Biochemist: The target is a cyclic nucleotide-binding domain-containing protein from Gammaproteobacteria.

Target sequence: NIIKTKKPIQKVQTLFKAGHELKSLYAILSGTIKSYTITEQGDEQITGFHLAGDLVGFDAIGTGLHPSFAQALETSMVCEIPFETLDDLSGKMPNMRKQ

Starting minibinder: MSKKEKKQIKAFKEKARPVLRADYPNESDEDIEDLLDALEPLFIAVRNSKRLRKLLKKAFPGLMKMIESVLNQ

In silico complex, binder last:
Amino acid sequence: NIIKTKKPIQKVQTLFKAGHELKSLYAILSGTIKSYTITEQGDEQITGFHLAGDLVGFDAIGTGLHPSFAQALETSMVCEIPFETLDDLSGKMPNMRKQ
Amino acid sequence: MSKKEKKQIKAFKEKARPVLRADYPNESDEDIEDLLDALEPLFIAVRNSKRLRKLLKKAFPGLMKMIESVLNQ
Repeated sequence: NIIKTKKPIQKVQTLFKAGHELKSLYAILSGTIKSYTITEQGDEQITGFHLAGDLVGFDAIGTGLHPSFAQALETSMVCEIPFETLDDLSGKMPNMRKQ
Repeated sequence: MSKKEKKQIKAFKEKARPVLRADYPNESDEDIEDLLDALEPLFIAVRNSKRLRKLLKKAFPGLMKMIESVLNQ
């Protein structure tokens, strides 16, 4: 079933964490998302700030794993685009039947 | 958003709708429209970024062909 794709994200909640599997891309409708890595000393190294109209999660496409965290700095609204949806639009893998 | 951009987004949705309806035959028209609406920010991001176009061409070449057909109108 298709699930509602628009979701509120509260301050400090993460969209994804470094090392976790790519499941969705996220389009930002409102608010601010910080992306960052953590150094060996435990410090955050900010890799970007993402605002309305930006898409996050693309960095995982090559490896299948997110290289960074993405965290809301304020109450935000995002659209979640499941990887399977992108795959469907591009032409489904031949080993699956459509239902 | 410009009138040209709105027309391009509408054209993209019209190309994507039959694919999504075929893949999700039990979903309501409203659920399909919600999914199509979620794709608007993706279309805009790809339109505005050569880096994203290259990434999508590698990962989702059929989707990229659909988007390019609209952008070349």

None of these binders has been made or assayed, so all structures and outcomes are predictions.

What happens in the first trial, with binder changes D23I and R53Q?

Structural biologist: The pair ranks higher and becomes the working design. In helix 1, D23 sits against the similarly charged target D88. Isoleucine removes that charge and reaches target L89, which probably outweighs binder Y24 losing its hydrogen bond to D88. Position 53 makes no lasting contact either way, but neither change is isolated.

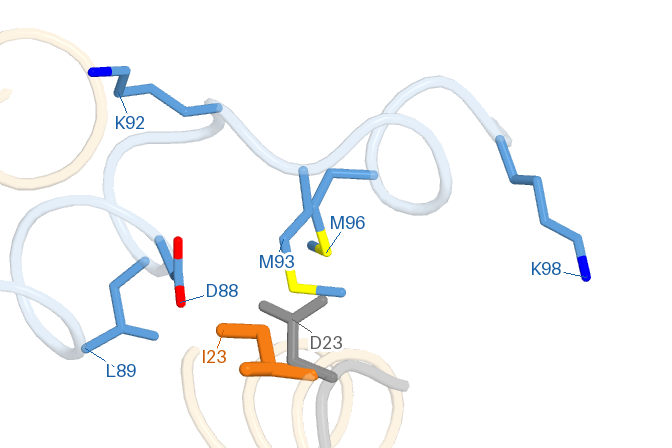
D23I near target D88 and L89, with the old side chain gray, the new orange and target residues blue. Each close-up shows one of several predicted models, with close polar atoms joined by dashes; the text goes by what most predictions agree on, which may be fewer bonds.

Biochemist: What about A59G with P61M?

Structural biologist: A large predicted loss. Glycine in helix 3 gives up alanine's contact with target I61 and may loosen the helix. The backbone of binder M61 gains a hydrogen bond to target S90, but binder L63 loses its own.

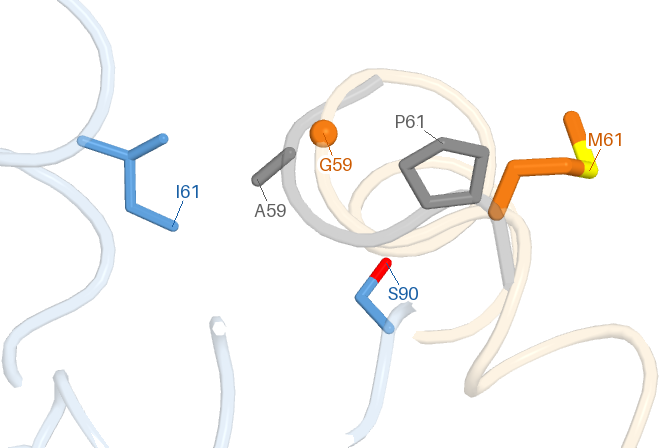
P61M and A59G with target I61 and S90.

Biochemist: And A45Y with P61Y?

Structural biologist: That ranks far lower. Y45 engages target D54 and L55, where alanine had little reach, and Y61 meets target M96. However, binder L63 again loses its backbone bond to target S90, a possible cost of replacing P61.

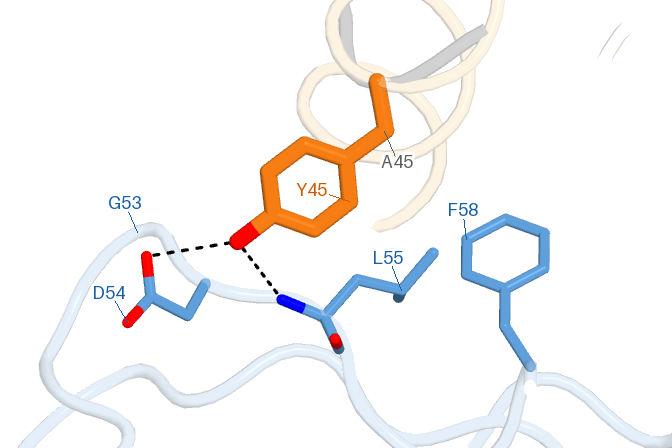
A45Y near target D54 and L55, with the old binder overlaid on the new pose.

Biochemist: How do I23F, L39A and F60L fare?

Structural biologist: They are far inferior by the score, and the binder cannot be placed reliably. In the working design, L39 touches target L89, while loop residue F60 lies against target F83 and L86. Shrinking both plausibly weakens the hydrophobic interface.

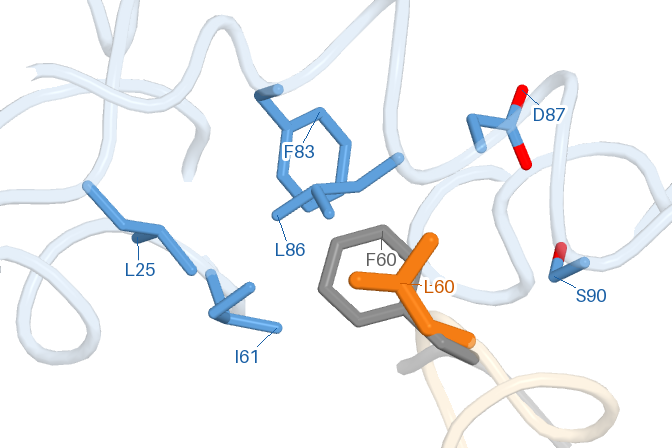
F60L among target I61, F83 and L86.

Biochemist: What comes of I23L and F60N?

Structural biologist: Another large predicted loss. L23 still touches target L89, but polar N60 leaves target L86 and S90. Although it hydrogen-bonds to the target F83 backbone, the binder moves, and its G62 and L63 lose their backbone bonds to S90.

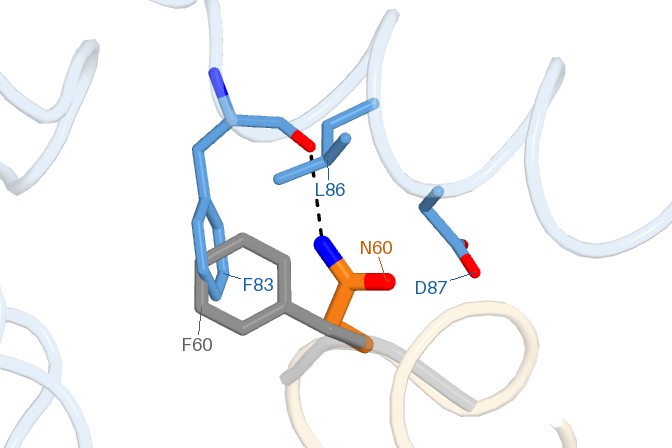
F60N near target F83, L86 and D87, with the old binder overlaid on the new pose.

Biochemist: And A45H with L56F?

Structural biologist: A predicted gain, so both join the working design. In helix 2, alanine only grazes the target, whereas histidine hydrogen-bonds to target D54 and meets F58. In helix 3, F56 keeps leucine's contact with target F58 and adds I61. Either larger side chain could be filling spare room.

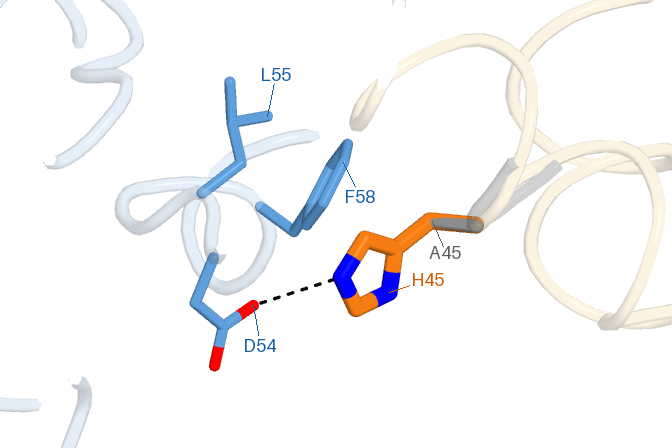
A45H near target D54, L55 and F58, with the old binder overlaid on the new pose.

Biochemist: What do D34W and G62L do?

Structural biologist: They rank far lower. Position 34 stays against target K6. In helix 4, L62 touches target S90 and M93 but lacks glycine's backbone bond to S90, suggesting that bulk obstructs a close approach.

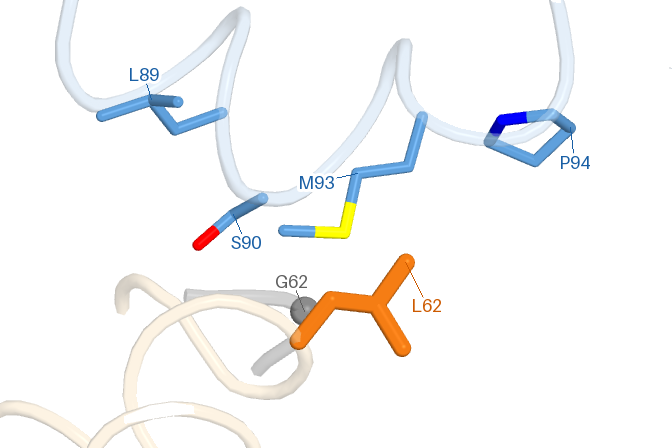
G62L beside target S90 and M93.

Biochemist: How about binder L39S and L55Y?

Structural biologist: A predicted loss. Tyrosine makes fuller contact with target I61 and reaches F83, but small, polar S39 abandons target I81 and L89. Losing that hydrophobic support for helix 2 may be the greater effect.

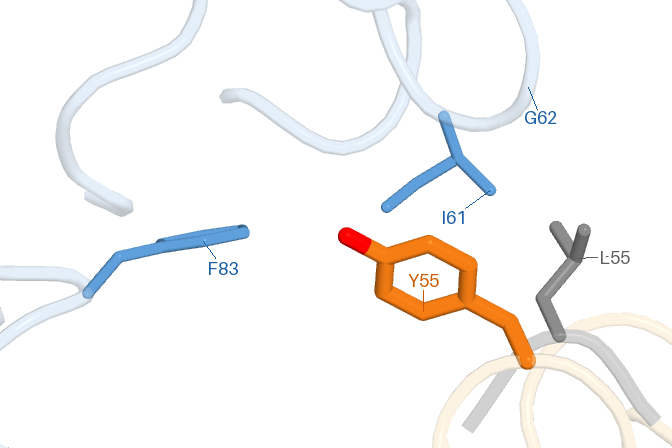
Binder L55Y with target I61, G62 and F83.

Biochemist: And P41V alone?

Structural biologist: It is superior by the score and enters the working design. Proline touches target L55, whereas valine meets target L29 and C79. The binder resettles, bringing its L42 against target L55 and I81. Both the branched hydrophobic side chain and the removal of proline from helix 2 could help.

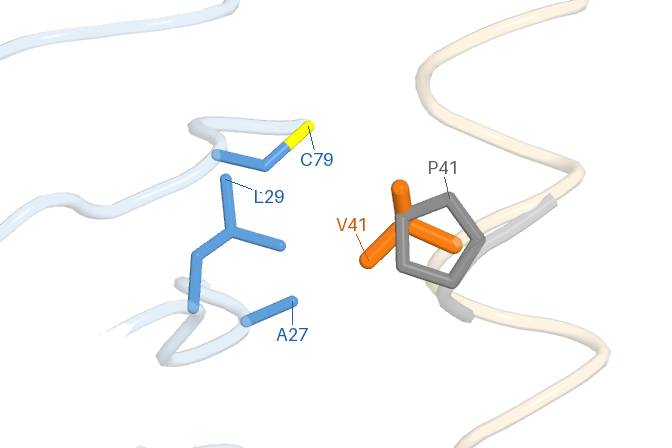
P41V near target A27, L29 and C79, with the old binder overlaid on the new pose.

Biochemist: What follows from I23N and H45A?

Structural biologist: The predicted loss is large. N23 loses isoleucine's contacts with target L89 and K92, and A45 only brushes target L55, where histidine also reaches A27 and G53. The binder shifts, apparently having lost support in both places.

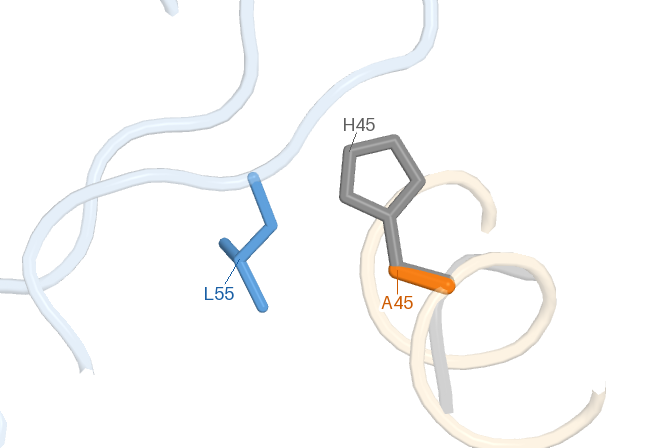
H45A beside target L55, with the old binder overlaid on the new pose.

Biochemist: How does the trial of E27D, H45V and F60N go?

Structural biologist: It ranks far lower. D27 bonds to the target I3 backbone, and V45 touches target L55 and F58. But N60 trades phenylalanine's broad contacts for a hydrogen bond to target D87, probably a poor exchange in a largely hydrophobic pocket.

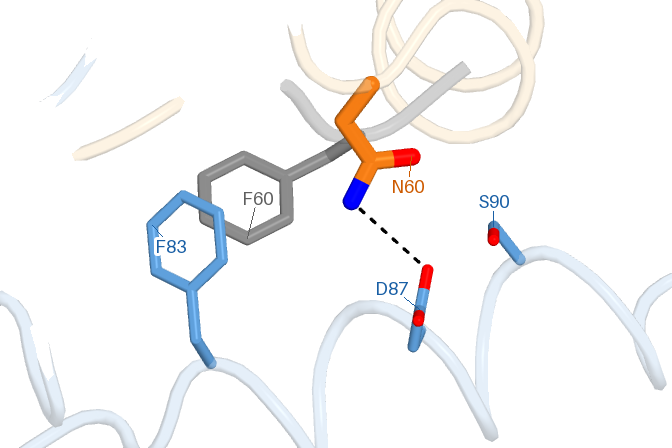
F60N near target F83, D87 and S90, with the old binder overlaid on the new pose.

Biochemist: And binder E27M, L39P and L55Y?

Structural biologist: A large predicted loss, with no dependable placement to explain it. Proline may disrupt helix 2 where L39 meets target L89, though the other changes could contribute.

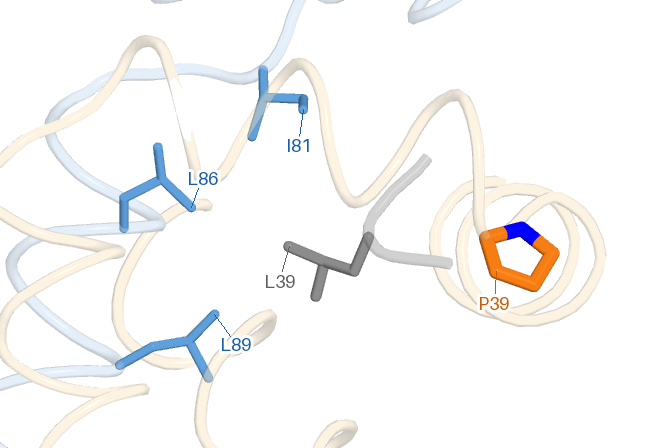
L39P near target I81, L86 and L89, with the variant overlaid on the earlier pose.

Biochemist: What about F60L, L63I and M66Y?

Structural biologist: By the score they are far inferior, and the new contacts are uncertain. The original residues cover a patch including target F83, L86, L89 and M93. The replacements are also largely hydrophobic, so shape probably matters here.

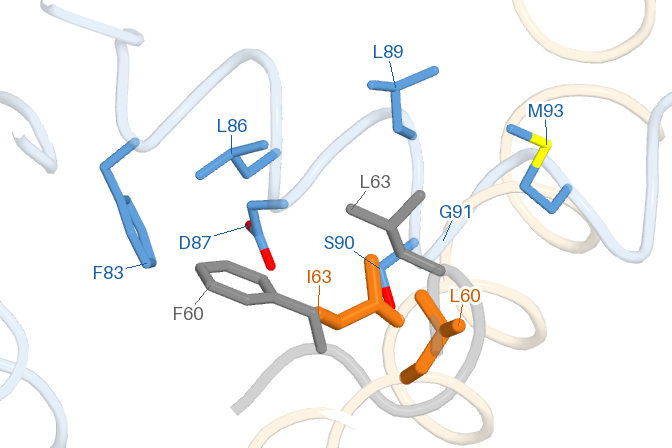
F60L and L63I near target F83, L89 and S90, with the variant overlaid on the earlier pose.

Biochemist: Where do D31L, H45W and R51H land?

Structural biologist: About level, so the working design stays. L31 gains a contact with target I3, and W45 extends to target I28 and L29, but H51 loses arginine's salt bridge to target D54. These effects may cancel.

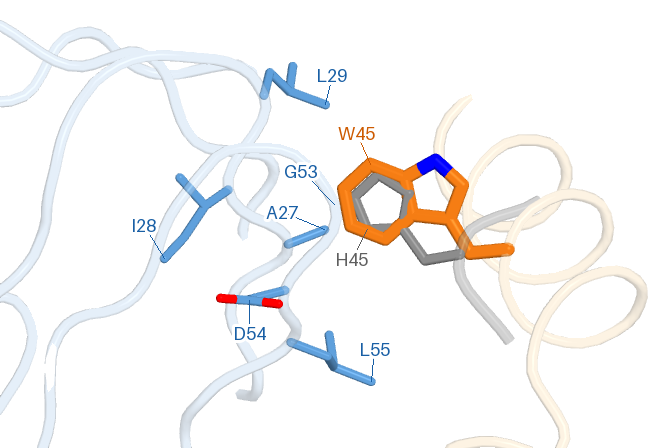
H45W with target A27, I28, L29 and D54.

Biochemist: And E27L with F60W?

Structural biologist: That ranks lower. L27 meets target I3, while tryptophan keeps most of phenylalanine's contacts and hydrogen-bonds to target D87. Yet the binder moves, separating its I23 from target L89 and its H45 from target A27 and G53. The bigger ring may fit at their expense.

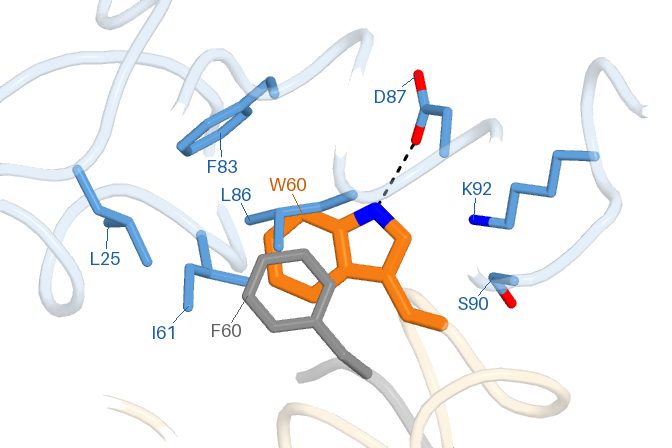
F60W among target F83, L86 and D87.

Biochemist: What happens with Y24K, A38K and S69D?

Structural biologist: They give a predicted gain and are carried forward. Where A38 only skims the surface, lysine lies along target C79 and hydrogen-bonds to the E80 backbone, a good use of a long side chain with a polar tip. K24 touches target T85 without tyrosine's hydrogen bond, and position 69 still lacks a stable contact. The credit cannot be assigned to one change.

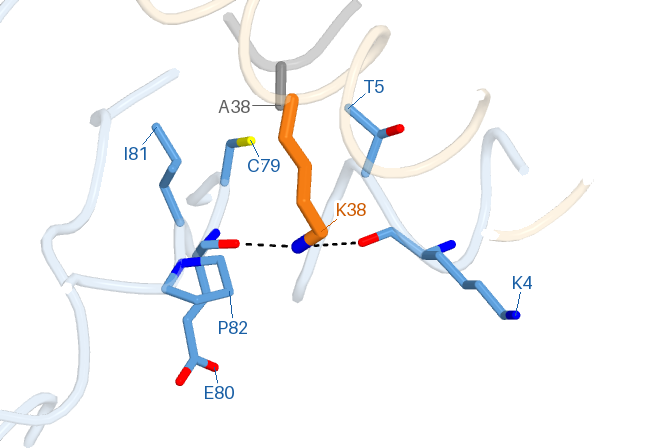
A38K beside target C79 and E80.

Biochemist: And K38M?

Structural biologist: The ranking is essentially unchanged, so lysine stays. Methionine keeps the contact with target C79 and adds T5, but loses the E80 bond. That bond seems dispensable when a long nonpolar side chain takes over.

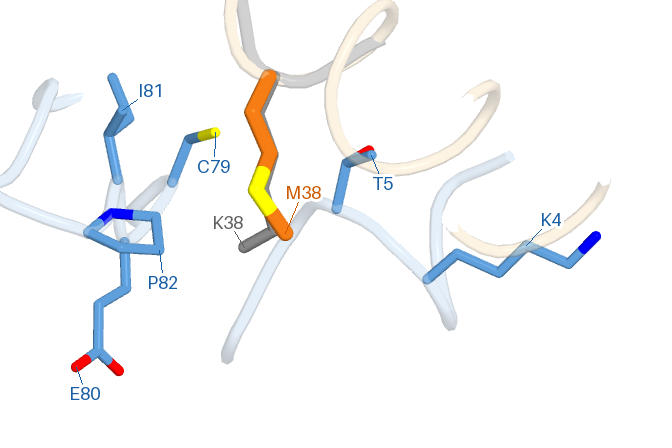
K38M beside target T5, C79 and E80.

Biochemist: Which design is best overall?

Structural biologist: The one carrying D23I, Y24K, A38K, P41V, A45H, R53Q, L56F and S69D. It ranks far higher than the start, with a confidently predicted interface.

Its sequence: MSKKEKKQIKAFKEKARPVLRAIKPNESDEDIEDLLDKLEVLFIHVRNSKRLQKLFKKAFPGLMKMIEDVLNQ

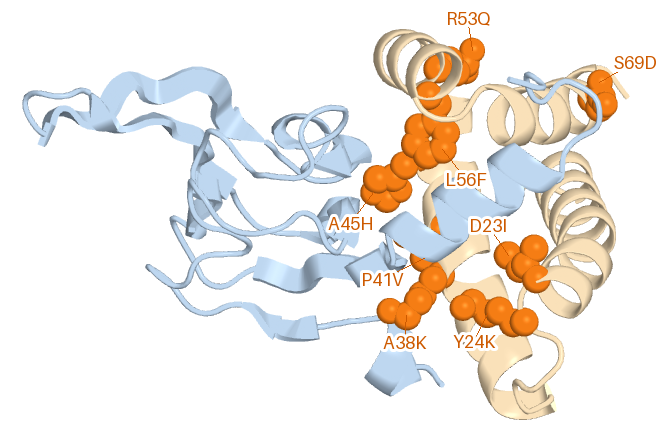
The final complex, with the target pale blue, the binder pale orange and side chains that differ from the start as orange spheres.

Biochemist: What does this target want from a binder?

Structural biologist: The predictions favor well-fitted hydrophobic contacts. Binder F60 sits among target L25, I61, F83 and L86, while binder I23, L39 and L63 gather around target L89. Valine suits position 41, near target C79, and F56 is accommodated against target F58. Position 45 appears to accept histidine or tryptophan, and position 38 a long side chain, charged or not. The best design also keeps backbone bonds from its G62 and L63 to target S90, and a salt bridge from its R51 to target D54.

The cautions are less certain, because they come from combined changes. The predictions disfavor an acid at binder position 23 beside target D88, small residues or proline at 39, and leucine, asparagine or tryptophan at 60. They also favor leaving binder P61 and G62 alone: added contacts there do not appear to repay a lost backbone bond to target S90.